A run of changes to a minibinder against SSCRP protein

The target is SSCRP protein from Sordariomycetes, and the chain used here may be only one domain of it.

Target sequence: MKFGTLAVTVSSLTAVSGSPIEKREVGGVLICTGANATGDCVYKKYELNKCQQLEPPFLANASTFAPDGDAFACYPRVMDCGGICTSPTGCTFGQVDFGYEHKFNLSAIQWNTLIRSFDCFEKQA

Starting binder, 64 residues: GSPELRAEFERRVAELREKIEQMSGERKEIARLMLEALIRVADNYSDEELVDLIKSLMSVFLGQ

Structure prediction before any mutation:
């Protein structure tokens, strides 16, 4: 009867290649019902790579949407989290980052009544 | 709330405000708008949350 003692050779793959997608917070987003950071506001660090559901008073009522730094960008969307988008270009007007020119006045692009959710991603720079 | 944490928040606000005055251009205006918005909504947050938020703003705008 042979009893094998299992010699544990731990080959740790400790090499972490690149920067995999992680659920991190790298900065905050200021969201306000009024332009130029007026009205009701919330300023939070949001988890990256996760849909963030707007709630009243901000739901479909955000005129300011302002990331606070250059490390990430966000995509505001017209549907709730889990909603289905059938648009060929997606249901977003595009990327909002620190340098976005209308971040303090979404009425300039007529989106101040449209945003219901968003998600943010670390920028590849 | 905590008087110590609230005092830290206010001290950091004063420091950031002073540093913002040394900035110029669009960066200065963005920093001012974001700081004043945080101050305006401060009562919606715990003092611990406020200290975390002001530290985040300082990190972004001052490189701390």
């Amino acid at each position: 009867m042979k009893f094998g003692t299992l010699a544990v050779t731990v080959s740790s793959l400790t090499a972490v290649s690149g920067s995999p997608i992680e659920k991190r917070e790298v900065g905050g987003v200021l969201i306000c019902t009024g332009a130029n950071a007026t009205g009701d506001c919330v300023y939070k660090k949001y988890e990256l790579n996760k849909c963030q559901q707007l709630e009243p008073p901000f739901l479909a009522n955000a005129s300011t949407f302002a990331p606070d730094g250059d490390a990430f960008a966000c995509y505001p969307r017209v549907m709730d989290c889990g909603g289905i988008c059938t648009s060929p270009t997606g249901c977003t007007f595009g990327q909002v980052d620190f340098g976005y020119e209308h971040k303090f006045n979404l009425s300039a692009i007529q989106w101040n009544t449209l945003i219901r959710s968003f998600d943010c991603f670390e920028k590849q720079a | 709330g905590s008087p110590e944490l609230r005092a830290e928040f206010e001290r950091r606000v004063a420091e950031l405000r002073e540093k913002i005055e040394q900035m110029s251009g669009e960066r200065k205006e963005i920093a001012r708008l974001m700081l004043e918005a945080l101050i305006r909504v401060a009562d919606n947050y715990s003092d611990e949350e406020l200290v975390d938020l002001i530290k985040s703003l300082m990190s972004v705008f001052l490189g701390q």

Everything here is computed, since the structures are predicted and the verdicts on binding are read from those predictions, with nothing measured in a laboratory.

Trial 1 makes three changes to the starting design: L33->D, V41->L and L57->Q. Were the binder to take on all three, the predicted result would be a large loss of binding. In the working design L33 and V41 sit on the second helix, against the target's F104 and C41, while L57 on the third helix packs on the target's Y43. The new side chains have no reliable placement. A likely reason is that D33 and Q57 put charge and polarity where greasy contacts were, though the trial cannot divide the blame. The starting design stays.

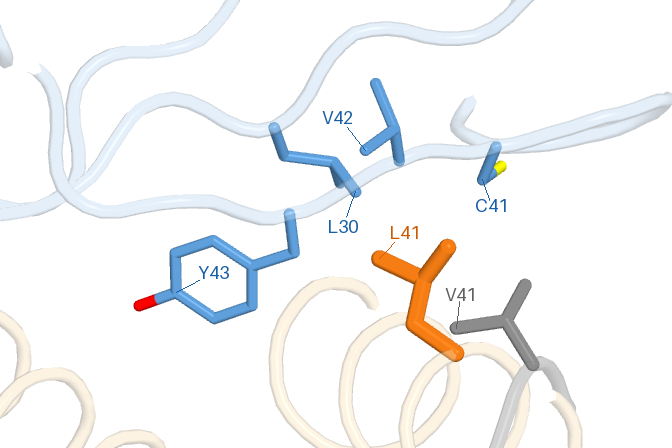
Close-up of V41->L laid onto the earlier design's pose, with the old side chain in gray, the new one in orange and the target's L30, C41, V42 and Y43 in blue. Throughout, dashed lines are the polar contacts of just the one model drawn; a bond that most other predictions lack is treated as absent in the text.

Trial 2 makes one change, R40->Y, on the second helix. Adding it to the binder should make binding much weaker, by prediction. The arginine's side chain hydrogen-bonds to the backbone of the target's A37. The model does not settle on a pose for the tyrosine, so its own contacts are unknown. Tyrosine is aromatic and uncharged, and it probably fails to replace the arginine's bond. R40 remains in the working design.

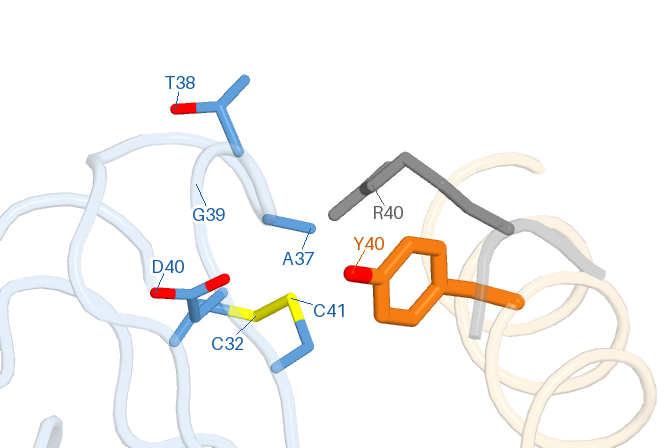
Close-up of R40->Y laid onto the earlier design's pose, with the target's C32, A37, T38, G39, D40 and C41.

Trial 3 tests L53->T on the third helix. All told, the L53->T variant is predicted to bind the target far more weakly. L53 packs on the target's Y43, a broad aromatic ring. Threonine is smaller and more polar, so it presumably offers that ring less greasy surface, although its position cannot be read with confidence. The leucine is kept.

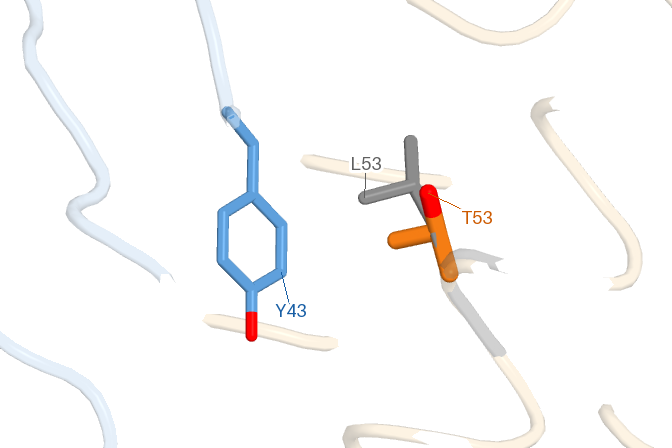
Close-up of L53->T laid onto the earlier design's pose, with the target's Y43.

Trial 4 combines L33->V, Y45->F and V60->A. Incorporating the three together is expected to reduce affinity. Before the changes, L33 packs on the target's F104, the side chain of Y45 (in the loop between the second and third helices) hydrogen-bonds to the backbone of the target's Y43, and V60 on the third helix packs on the target's D68 and G69. Two of the changes trim greasy side chains and the third removes a hydroxyl, so each could plausibly cost something. None is tested alone, and the new contacts are uncertain. The working design is unchanged.

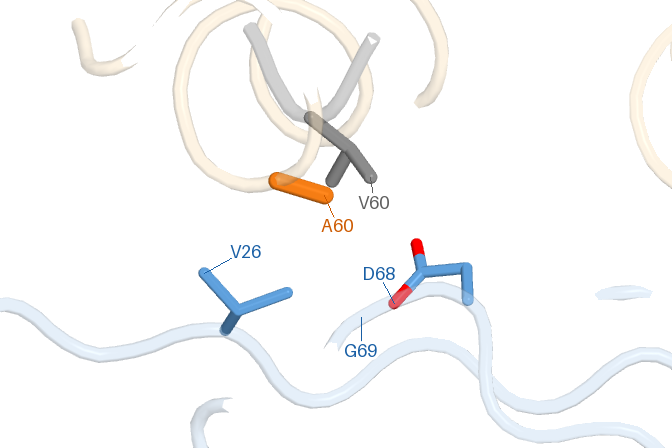
Close-up of V60->A, with the target's V26, D68 and G69.

Trial 5 brings together A37->G, S56->F and L57->Q. Were the binder to take on this set, the predicted result would be a loss of binding. The binder's A37, on the second helix, packs on the target's L30. On the third helix, S56 makes only slight contact with the target's K45 and D68, and L57 lies against Y43. The replacements have no dependable pose. The set swaps a small polar residue for a large aromatic one beside two charged residues, and also gives up greasy surface at 37 and 57; any of these may matter. The working design carries on without them.

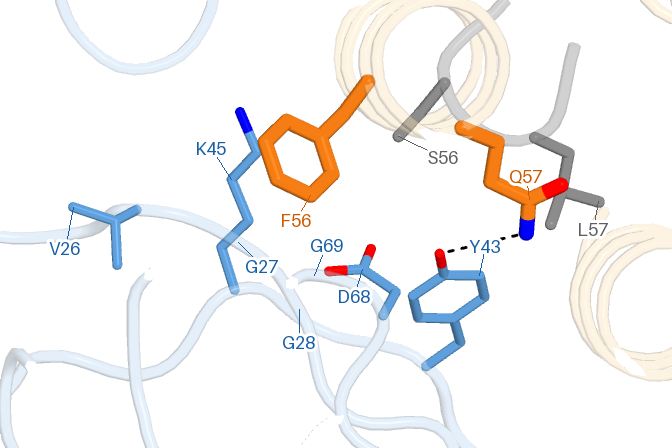
Close-up of S56->F and L57->Q, with the target's V26, G27, G28, Y43, K45, D68 and G69.

Trial 6 returns to position 33 with L33->Y alone. Adding this change to the binder should make binding weaker, according to the prediction. Leucine packs on the target's F104. Tyrosine is also able to meet an aromatic ring, but it is much bulkier and carries a hydroxyl, so the likeliest trouble is room. That is a guess, because the tyrosine is not placed with confidence. L33 stays.

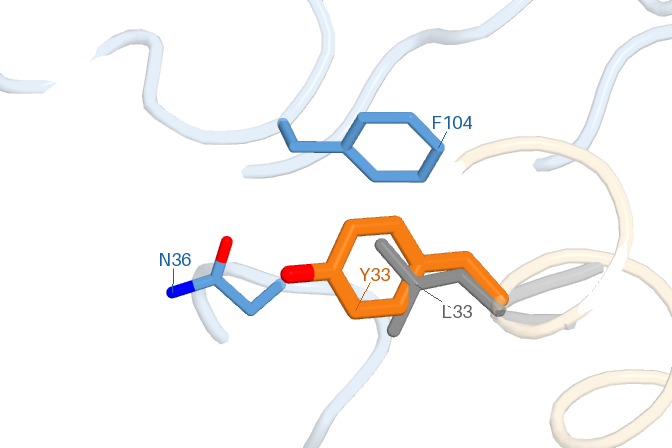
Close-up of L33->Y laid onto the earlier design's pose, with the target's N36 and F104.

Trial 7 isolates position 57 with L57->G. All told, the L57->G variant is predicted to bind the target more weakly. The leucine's contact is with the target's Y43, and glycine has no side chain with which to make it. Glycine also tends to loosen a helix, which may add to the cost. The predicted pose is too unsure to say more. L57 is retained.

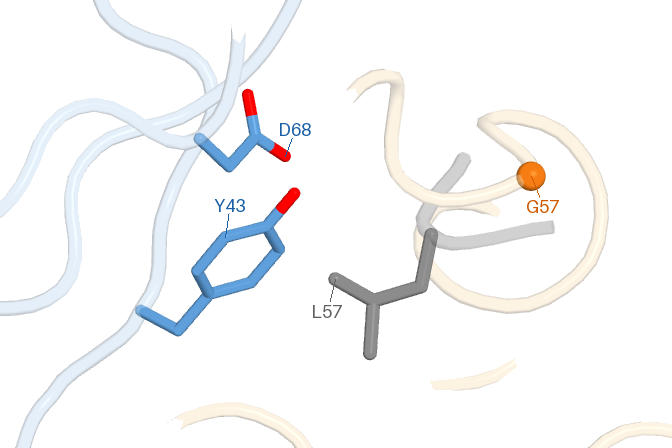
Close-up of L57->G, with the target's Y43 and D68.

Trial 8 tries L57->R at the same place. Incorporating it is expected to reduce affinity by a large margin. Arginine is long enough to reach the target, but it brings a positive charge to a spot where leucine packs on Y43, and the target's K44 and K45 are close by in sequence. Repulsion is a reasonable suspicion, not something the uncertain pose can show. The leucine stays once more.

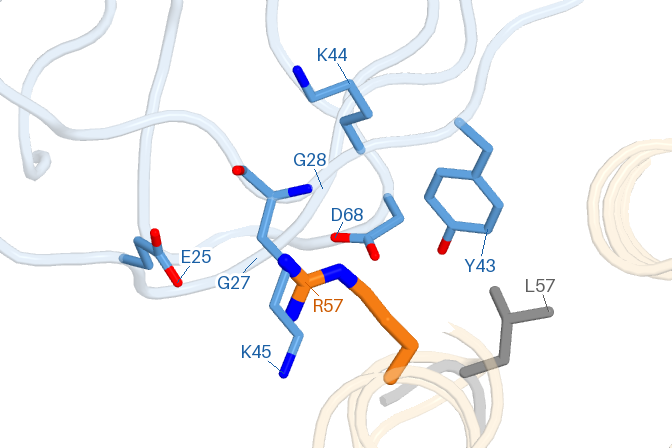
Close-up of L57->R laid onto the earlier design's pose, with the target's E25, G27, G28, Y43, K44, K45 and D68.

Trial 9 joins L33->D, Y45->N and D52->H. Were the binder to take on these three, the predicted result would be a large loss of binding. L33 packs on the target's F104, Y45 hydrogen-bonds through its side chain to the backbone of Y43, and D52, on the third helix, only grazes K45. The modelled variant gives no trustworthy contacts. An acid against the phenylalanine is a likely problem, and losing a negative charge near a lysine may be another, but the three are not separated. None is carried forward.

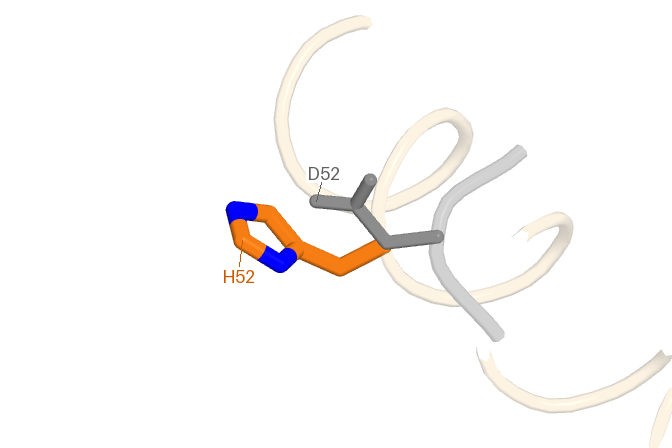
Close-up of D52->H laid onto the earlier design's pose, where no target residue is close enough to be drawn.

Trial 10 changes E29->D and V41->N on the second helix and S56->H on the third. Adding all three to the binder should make binding much tighter, by prediction. N41 still packs on the target's C41 and now also hydrogen-bonds to its backbone through the side chain. H56 packs on K45 and hydrogen-bonds to D68, where the serine made only slight contact. Residue 29 has no steady contact with the target before or after. Elsewhere, the binder's E26 gains a salt bridge with K103, L33 reaches the target's A37 and M34 reaches A66, while L38 lets go of Y43. The added polar bonds probably help, though no single change can claim the gain. All three enter the working design.

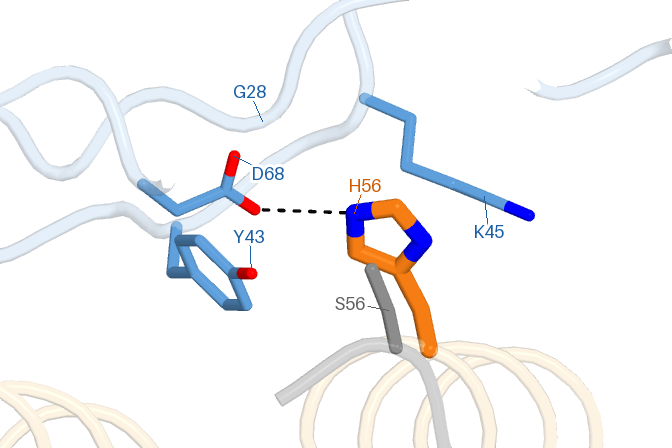
Close-up of S56->H, with the target's G28, Y43, K45 and D68.

Trial 11 starts from that new working design and makes N41->Y, V60->N and F61->L. All told, the variant is predicted to bind the target far more weakly. Y41 trades the hydrogen bond to the backbone of C41 for one to the backbone of G39, and packs on D40 and C41. N60 keeps its packing on D68, adds G69 and forms a hydrogen bond to D68; L61 still packs on F98. On paper little is lost, so the contacts do not explain the size of the drop. The bulk of Y41 or the missing ring at 61 may contribute. N41, V60 and F61 remain.

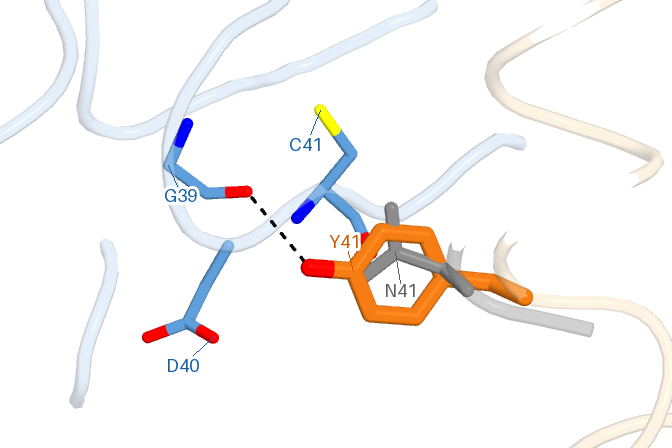
Close-up of N41->Y, with the target's G39, D40 and C41.

Trial 12 combines E26->W, I30->S and Y45->F. Incorporating them is expected to reduce affinity by a large margin. E26 loses its salt bridge with the target's K103, and W26 packs on F98 and G99 instead. S30 keeps contact with F98 and F104 and hydrogen-bonds to K103, but with far less greasy surface than isoleucine. F45 packs on Y43 without the former hydrogen bond to its backbone. The whole binder also shifts, so the loss probably reflects several things at once. The working design keeps E26, I30 and Y45.

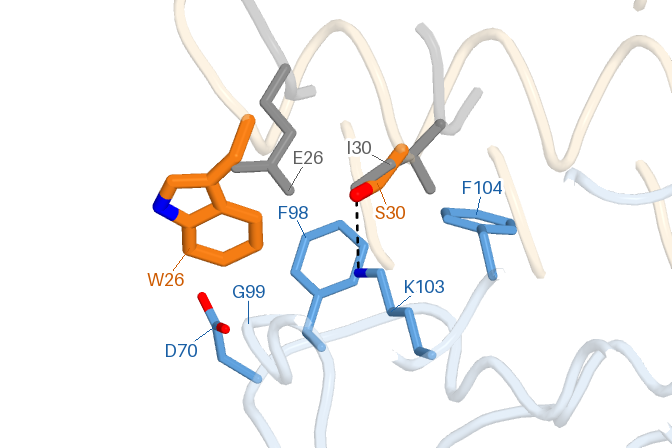
Close-up of I30->S and E26->W, with the target's D70, F98, G99, K103 and F104.

Trial 13 makes I30->T, H56->F and V60->L. Were the binder to take on this trio, the predicted result would be a large loss of binding. I30 packs on the target's F98, K103 and F104, H56 packs on K45 and hydrogen-bonds to D68, and V60 packs on D68. Phenylalanine cannot make the histidine's hydrogen bond, and threonine is more polar than isoleucine; both are plausible costs. The new side chains are not reliably placed, and the changes stay entangled. All three are dropped.

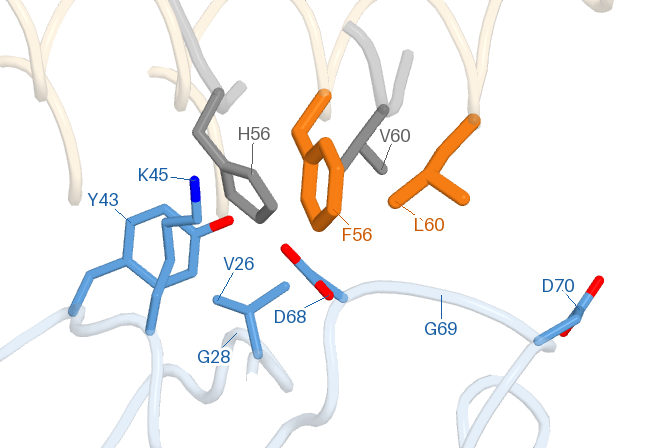
Close-up of H56->F and V60->L, with the target's V26, G28, Y43, K45, D68, G69 and D70.

Trial 14 makes the single change F61->Y, near the end of the third helix. Adding it to the binder should make binding much weaker, by prediction. Both the phenylalanine and the tyrosine pack on the target's F98, so the listed contacts do not account for the result. The only chemical difference is a hydroxyl, which may sit poorly in greasy surroundings. F61 stays.

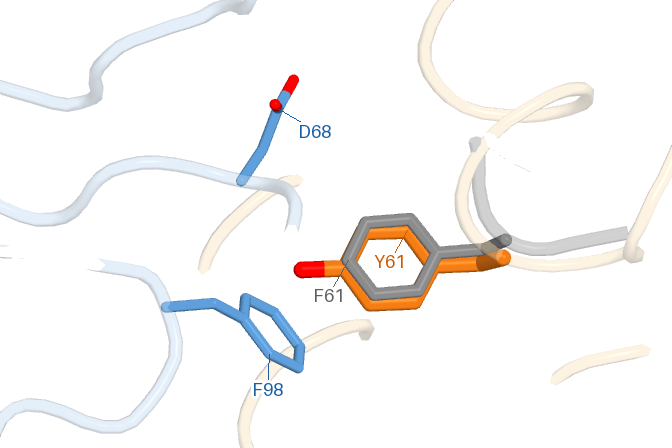
Close-up of F61->Y, with the target's D68 and F98.

Trial 15 changes M34->I, on the second helix. All told, the M34->I variant is predicted to bind the target more strongly. Methionine packs on the target's L30, A66 and D68; isoleucine keeps L30 and D68 and exchanges A66 for Y43. A stiffer, branched side chain may hold this greasy contact more steadily. I34 joins the working design.

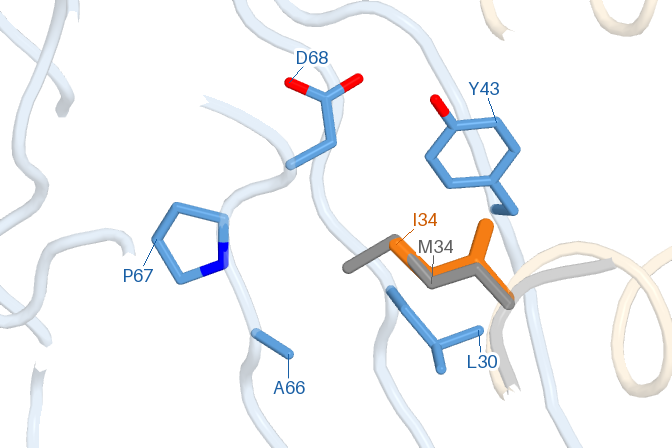
Close-up of M34->I, with the target's L30, Y43, A66, P67 and D68.

Trial 16 follows with I34->L. Incorporating it is expected to reduce affinity. Leucine packs on the same target residues as isoleucine, namely L30, Y43 and D68, so the contacts give no reason. The two are equal in size and greasiness and differ only in where they branch, which suggests that shape matters here. I34 is kept.

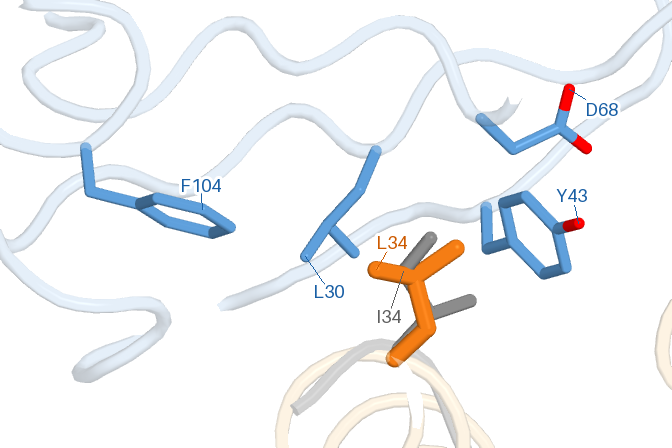
Close-up of I34->L, with the target's L30, Y43, D68 and F104.

The best design overall is therefore the one reached in trial 15, the starting binder with E29->D, M34->I, V41->N and S56->H. It is predicted to bind far more strongly than the start.

Best binder: GSPELRAEFERRVAELREKIEQMSGERKDIARLILEALIRNADNYSDEELVDLIKHLMSVFLGQ

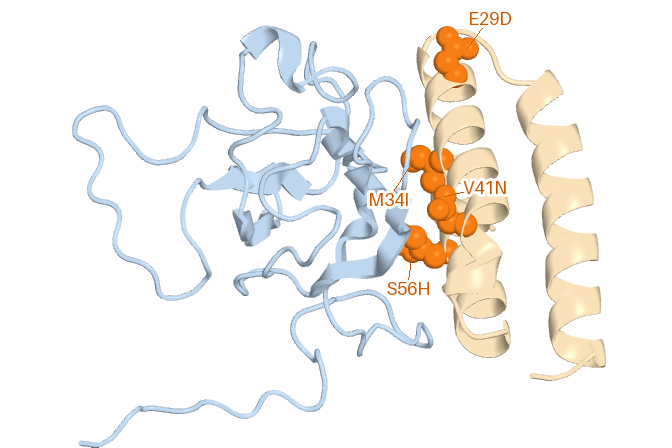
The whole final complex, target in pale blue and binder in pale orange, with the side chains that differ from the start shown as orange spheres.

What the predictions favor is a greasy core with polar contacts around it. On the second helix, I30 packs on the target's F98, K103 and F104, and L33 on A37 and F104. Serine and threonine at 30 appear only in losing sets; at 33, tyrosine loses alone, and aspartate and valine lose in company. Position 34 favors isoleucine over both methionine and leucine, facing L30, Y43 and D68.

On the third helix, L53 and L57 cover Y43. Threonine at 53 is predicted to be costly, as are glycine and arginine at 57, so both positions are best left as leucine. F61 should stay phenylalanine, since even an added hydroxyl is predicted to hurt. V60, against D68, is best left alone too, though its replacements are never tested singly.

The polar positions ask for particular partners. R40 reaches the backbone of the target's A37, and tyrosine is a poor substitute. N41 bonds to the backbone of C41 and H56 to D68; both arrive in one winning set, so their separate worth is unproven. Y45 bonds to the backbone of Y43, and every set that removes its hydroxyl loses. Acids at 26 and 52 pair with K103 and K45 in the final model, which makes them sensible to keep. The things to avoid are charge or lost bulk against Y43, an acid facing F104, and trading a side chain that bonds to the target for one that merely fills space.